Client: Which surface of the target, a UspA domain protein from Halobacteria, does this nanobody cover?

The target sequence is: MVIVAAISDSDQSREIAARADELARAFDDRLHLVHVTEETEYTRIVEKQSGTRETDTGSVEDNAAGRAAEGLDEVVSADYEVVGRVGNPGKKVVEYAAEVDARYIVIGGRSRSPVGKALFGSVTQSILLNADRPVVTLTTPE

The starting nanobody is: QVQLVESGGGLVQAGGSLRLSCAASGSISNIFGMGWYRQAPGKQRELVAAIVGDGKIVYADSVKGRFTLSRDNAKNTVYLQMNSLKPEDTAVYYCNVHSDNSYWGQGTQVTVSS

This is the structural model for those sequences.
Amino acid sequence: MVIVAAISDSDQSREIAARADELARAFDDRLHLVHVTEETEYTRIVEKQSGTRETDTGSVEDNAAGRAAEGLDEVVSADYEVVGRVGNPGKKVVEYAAEVDARYIVIGGRSRSPVGKALFGSVTQSILLNADRPVVTLTTPE
Amino acid sequence: QVQLVESGGGLVQAGGSLRLSCAASGSISNIFGMGWYRQAPGKQRELVAAIVGDGKIVYADSVKGRFTLSRDNAKNTVYLQMNSLKPEDTAVYYCNVHSDNSYWGQGTQVTVSS
Repeated sequence: MVIVAAISDSDQSREIAARADELARAFDDRLHLVHVTEETEYTRIVEKQSGTRETDTGSVEDNAAGRAAEGLDEVVSADYEVVGRVGNPGKKVVEYAAEVDARYIVIGGRSRSPVGKALFGSVTQSILLNADRPVVTLTTPE
Repeated sequence: QVQLVESGGGLVQAGGSLRLSCAASGSISNIFGMGWYRQAPGKQRELVAAIVGDGKIVYADSVKGRFTLSRDNAKNTVYLQMNSLKPEDTAVYYCNVHSDNSYWGQGTQVTVSS
């Protein structure tokens, strides 16, 4: 089967990938590192793309996924794939996990002030509430 | 399932013209991006032209002034008029639409001989 890990450009993505790698190795599963470019970010990138970046040679979502996955090969030993998608992040992660019949979805949370703010961002909450399969959520104090 | 059907590719001499078209097999709602990418042998896929957001059209610098992107909203069809073609334009051209779902065509070959 497949372990799906939702990654971003944040430092938390290394811990997410490392934990997802452990699960993939334990189950003899493949690992898919998924990054979702939001609609508004897609539009912004395309509007700015004309004539500015010689290193951006793929599609918007493929380039964004590649940037989010930079350096993650250092913490992953399982056979893995980097996947780029465009749309609503929570929705697209859940949809992709269903498409590949993932065993687990691995996501991060973010720690904010313990008082007055949610422990999870809106993307993480959306996945937790809407996933139709087990979700592994990492919470790291910062 | 919606499919994108590309047409208009082929072999053309340098300085010639081609018109690519891409039609959807069904209705697509909430489109926020549509256009063309291309991939030459040994290279990654690159943006050629796209309509994004509220209808702004963006072109790669390498094709500005030579290529024109247009669309027929009634038919969910996008066209790429390619004029003054160069051997460097040789690639597989892919139609792409982003909406609630993302769609990619199978690609159409464009070959420009010198």

Consultant: It covers a target helix bearing E39, Y42, T43, V46 and E47, the following loop around S59, and a strand bearing V86, with K92 nearby. Numbering is sequential along each chain and follows no antibody scheme. All structures and outcomes here are computed, and none is confirmed by experiment. Each trial alters the nanobody and is compared with the working design, the best one so far.

Client: Is the S99V variant a poorer binder than the starting design?

Consultant: Yes, it is predicted to be poorer. Binder S99, in CDR3, has no steady contact with the target, yet with valine the nanobody cannot be placed confidently. The contacts do not explain this, though a branched side chain might disturb the loop.

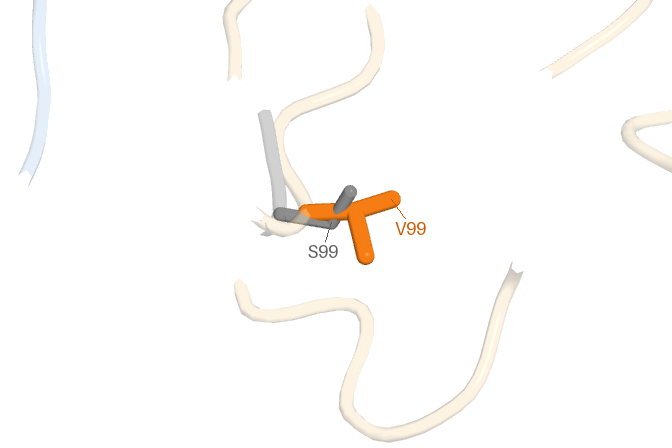
S99V is shown with the old side chain gray and the new one orange; target residues, blue in other close-ups, are too distant to be drawn. Here and below, any dashes link polar atoms that lie close in one sampled model; the discussion ignores those that don't recur across predictions.

Client: Does the V52H variant bind more tightly or more loosely than the working design?

Consultant: Far more loosely, in the prediction. Binder V52, in CDR2, rests against T43, V46 and E47 on the target helix. Histidine yields no reliable pose, probably because a larger, more polar ring fits badly where a compact hydrophobic group sits.

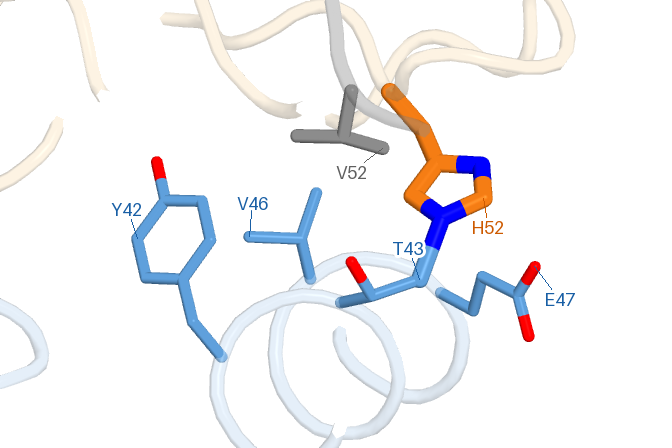
V52H is shown with target Y42, T43, V46 and E47.

Client: In the model, does D100H tighten or loosen the complex?

Consultant: It loosens the modelled complex. Binder D100, in CDR3, has a backbone hydrogen bond with target K92, and with histidine the placement becomes uncertain. Aspartate's negative charge may suit the neighborhood of that lysine better than a mostly neutral ring does.

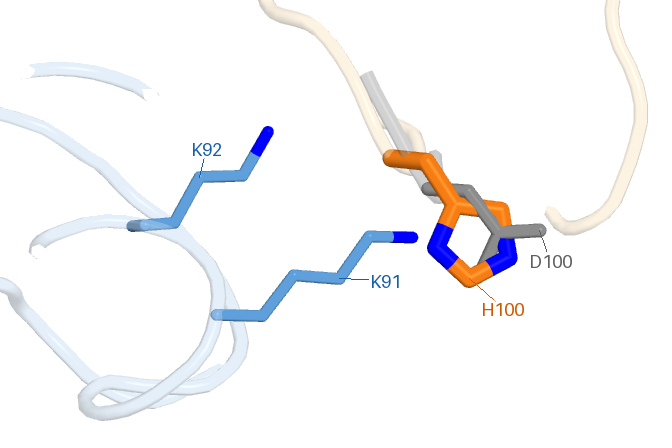
D100H is shown with target K91 and K92.

Client: True or false: relative to the working design, G33L would favor binding.

Consultant: False; it is expected to disfavor binding. Binder G33, in CDR1, only grazes target Y42, and the leucine variant has no dependable pose. Glycine has no side chain, so it may leave room that the target helix needs.

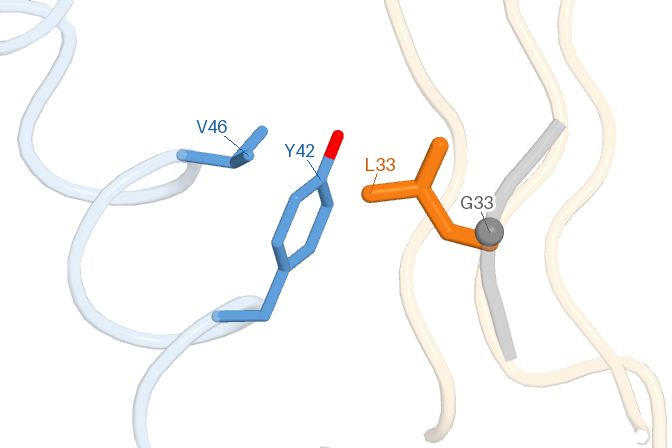
G33L is shown with target Y42 and V46.

Client: Is the K56Y variant better, worse or tied?

Consultant: Worse, by prediction. Binder K56, in CDR2, lies against target E47, while tyrosine leaves the binding arrangement unresolved. A flexible, positive side chain is a natural partner for glutamate, and a neutral aromatic ring presumably forfeits that advantage.

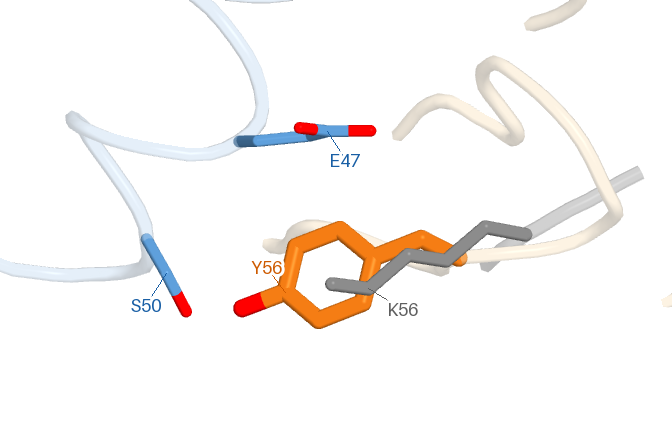
K56Y is shown with target E47 and S50.

Client: How would F32L change the interaction with the target?

Consultant: It is predicted to weaken it. Binder F32, in CDR1, lies across target E39, Y42 and V86, spanning helix and strand. Leucine gives no trustworthy placement. It is still hydrophobic, so the ring's size or flat shape seems to matter.

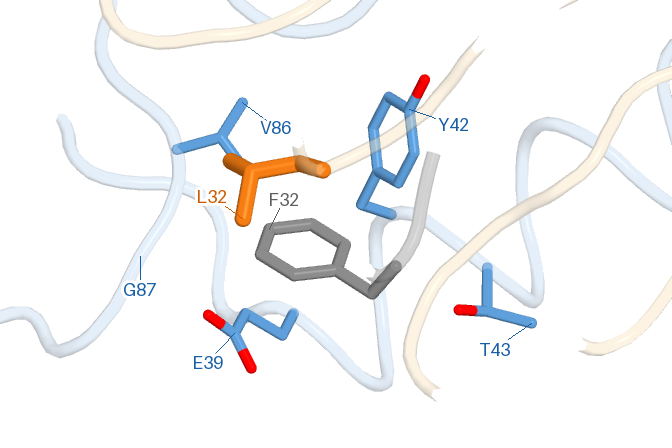
F32L is shown with target E39, Y42, T43, V86 and G87.

Client: Is the Y59W variant a poorer binder than the working design?

Consultant: Yes, a poorer one in the model, so the starting sequence remains the working design. Binder Y59, in CDR2, just brushes target S50, and with tryptophan no clear pose emerges. So faint a contact explains little, but the extra bulk may be hard to accommodate.

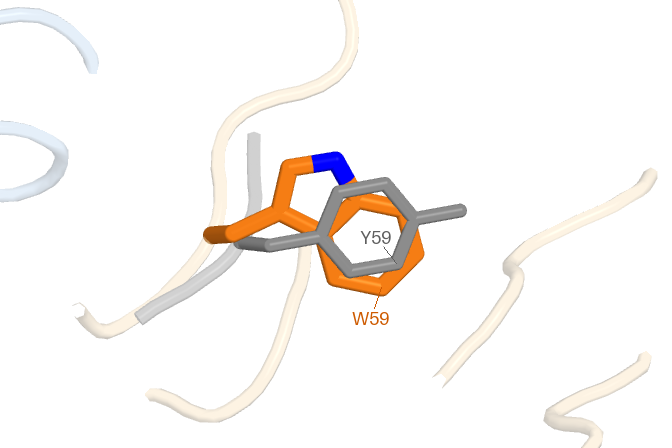
Y59W is shown, with no target residue near enough to be drawn.

Client: With V58I and H98V together, does the nanobody bind more tightly or more loosely?

Consultant: More tightly, as computed, and this becomes the working design. In CDR2, binder V58 touches target V46, while the longer isoleucine reaches both V46 and E47. In CDR3, valine at 98 keeps histidine's contacts with target Y42 and V86, a largely hydrophobic patch that may prefer a nonpolar partner.

The pose also shifts. Binder Y37 gains a hydrogen bond to target Q49, and binder L47 meets target S50. Binder K56 trades its packing against target E47 for a salt bridge, while binder V52 loses touch with that glutamate. Neither substitution is tried alone, so the credit belongs to the pair.

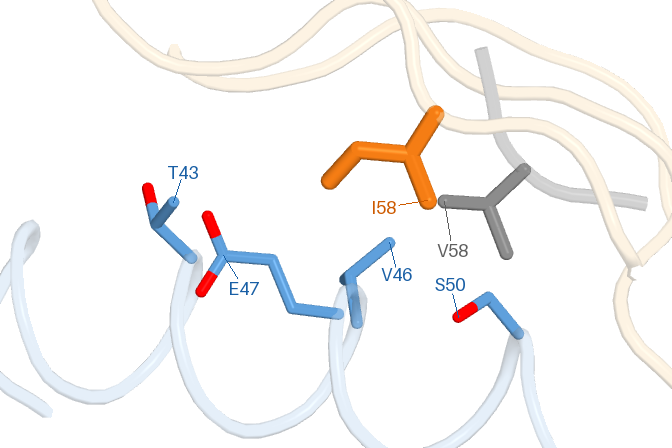
V58I is shown with target T43, V46, E47 and S50.

Client: Does Y59T tighten or loosen the modelled complex?

Consultant: It tightens the modelled complex and is carried forward. Threonine at binder position 59 skims target S50 just as tyrosine does, so the contacts do not account for the gain. One possibility is that a small, beta-branched residue supports the nanobody's strand next to I58.

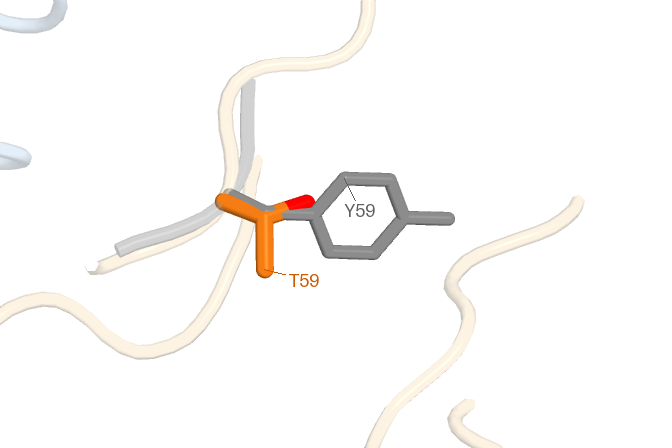
Y59T is shown, with no target residue near enough to be drawn.

Client: True or false: T59G would favor binding relative to the working design.

Consultant: False; predicted binding suffers, so T59 stays. The marginal contact with target S50 persists. Binder N101 even gains a hydrogen bond to target R85, and binder S102 gains contact with target E61, so the contacts do not explain the loss. Glycine may make the strand too flexible, which would leave threonine as a useful middle ground between no side chain and a bulky ring.

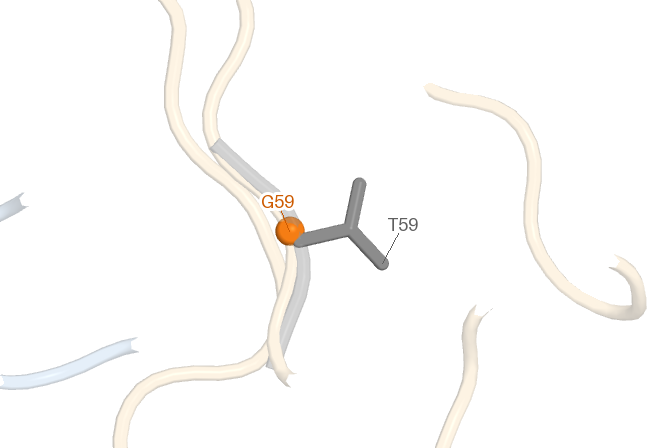
T59G is shown, with no target residue near enough to be drawn.

Client: Would you tag V98R as better, worse or a tie?

Consultant: Worse, by a wide predicted margin. Binder V98 sits against target Y42 and V86, and with arginine the model settles on no convincing complex. A long, charged side chain is probably costly to bury against that hydrophobic patch.

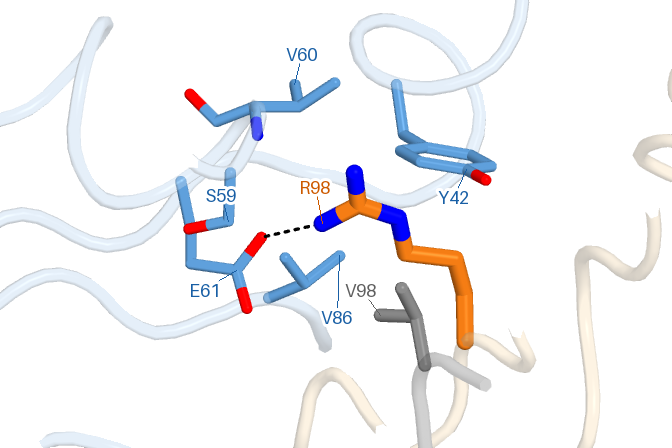
V98R is shown with target Y42, S59, V60, E61 and V86.

Client: How would G33D change the interaction?

Consultant: It would greatly weaken it, according to the prediction. Binder G33 lightly touches target Y42, while the aspartate variant cannot be positioned reliably. Since leucine also loses here, lack of space is a plausible common cause, perhaps compounded by burying a charge.

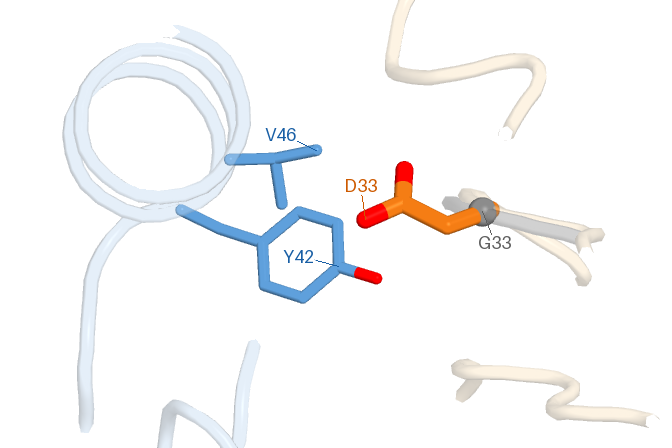
G33D is laid onto the earlier design's pose, with target Y42 and V46.

Client: Is the variant with F32K and D100W a poorer binder than the working design?

Consultant: Yes, it is predicted to be far poorer. In the working design, binder F32 contacts target E39, V86 and G87, while binder D100 only skirts target R85 and K92. The variant has no well-defined pose. Losing the ring at 32 and the acid at 100 could both hurt, as F32L and D100H suggest, but their shares cannot be separated.

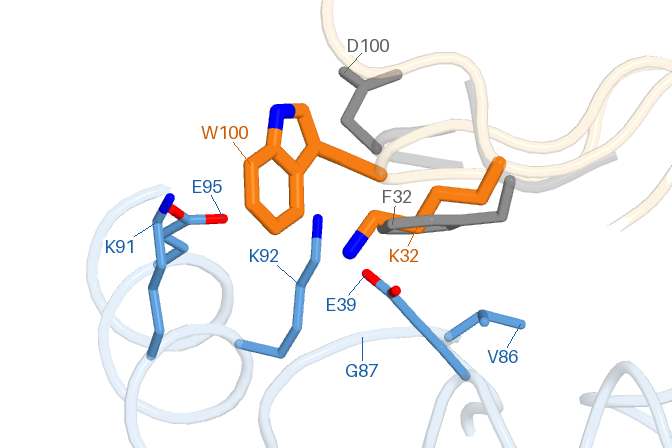
F32K and D100W are laid onto the earlier design's pose, with target E39, V86, G87, K91, K92 and E95.

Client: Do I58F and V98K together make binding tighter or looser?

Consultant: Much looser, in the model. Binder I58 lies on target V46 and E47, and binder V98 on target Y42 and V86; with both replaced, the placement is uncertain. Lysine may repeat arginine's problem at 98, and phenylalanine may crowd the helix, but this trial isolates neither.

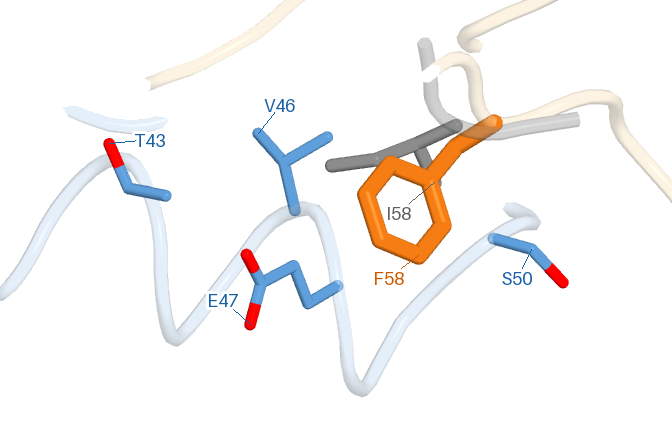
I58F is shown with target T43, V46, E47 and S50.

Client: In the model, does N30S with G33D tighten or loosen the complex?

Consultant: It loosens the modelled complex severely. In CDR1, binder N30 has no lasting target contact and G33 hardly meets target Y42. The double variant lacks a credible pose. G33D alone already causes a large loss, so this says little about N30S.

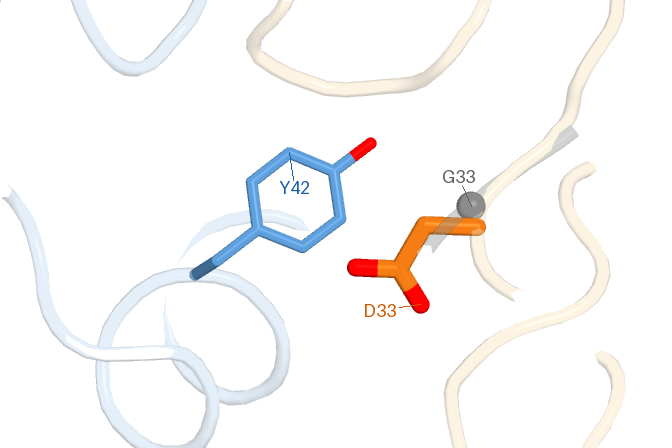
G33D is laid onto the earlier design's pose, with target Y42.

Client: True or false: relative to the working design, N101M would favor binding.

Consultant: True, the predicted gain is large, and the substitution is kept. Binder N101, in CDR3, scarcely reaches target R85, whereas methionine packs against it. Arginine has a hydrocarbon stem beneath its charged tip, which may suit a flexible, nonpolar partner.

Next door, binder D100 gains a backbone-to-backbone hydrogen bond with target V86 and packs against target K92, suggesting that CDR3 settles along the target strand. Binder K56 also regains packing against target E47, while binder V52 loses contact with target V46.

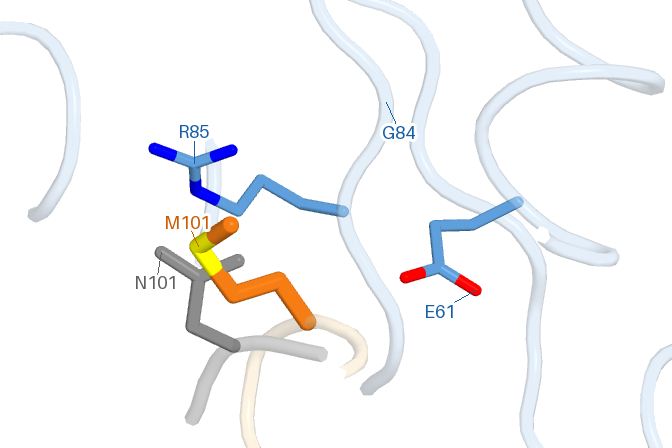
N101M is shown with target E61, G84 and R85.

Client: Which design is best overall?

Consultant: The one carrying V58I, Y59T, H98V and N101M. It is predicted to bind far better than the start, and its interface is modelled with confidence.

Its sequence is: QVQLVESGGGLVQAGGSLRLSCAASGSISNIFGMGWYRQAPGKQRELVAAIVGDGKIITADSVKGRFTLSRDNAKNTVYLQMNSLKPEDTAVYYCNVVSDMSYWGQGTQVTVSS

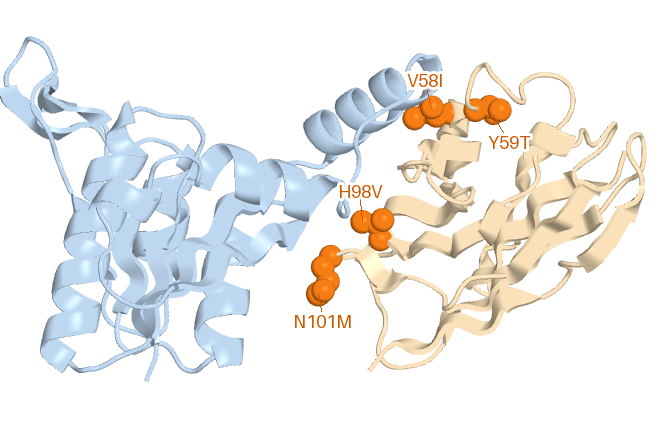
The final complex is shown with the target pale blue, the binder pale orange and the side chains that differ from the start as orange spheres.

Client: What does this target want from a binder?

Consultant: The predictions favor well-fitted nonpolar side chains over the helix and strand. On the binder, that means aromatic F32 against target E39 and Y42, compact V98 against target Y42 and V86, V52 against target T43, and flexible M101 against target R85. Binder I58 covers target V46 and E47, though its benefit is seen only together with V98.

Polar contacts surround these in the model. Binder K56 forms a salt bridge with target E47, binder D100 bonds through its backbone to target V86, and binder S102 hydrogen-bonds to target E61. The framework contributes too: its Y37 and D61 hydrogen-bond to target Q49 and S50 respectively, its L47 rests on the helix, and its W104 meets target S59.

The predictions also favor glycine at binder position 33, threonine at 59 and serine at 99, although these touch the target little or not at all. They disfavor leucine or aspartate at 33, a bulky polar ring at 52, a long positive side chain at 98, and giving up the ring at 32, the lysine at 56 or the aspartate at 100.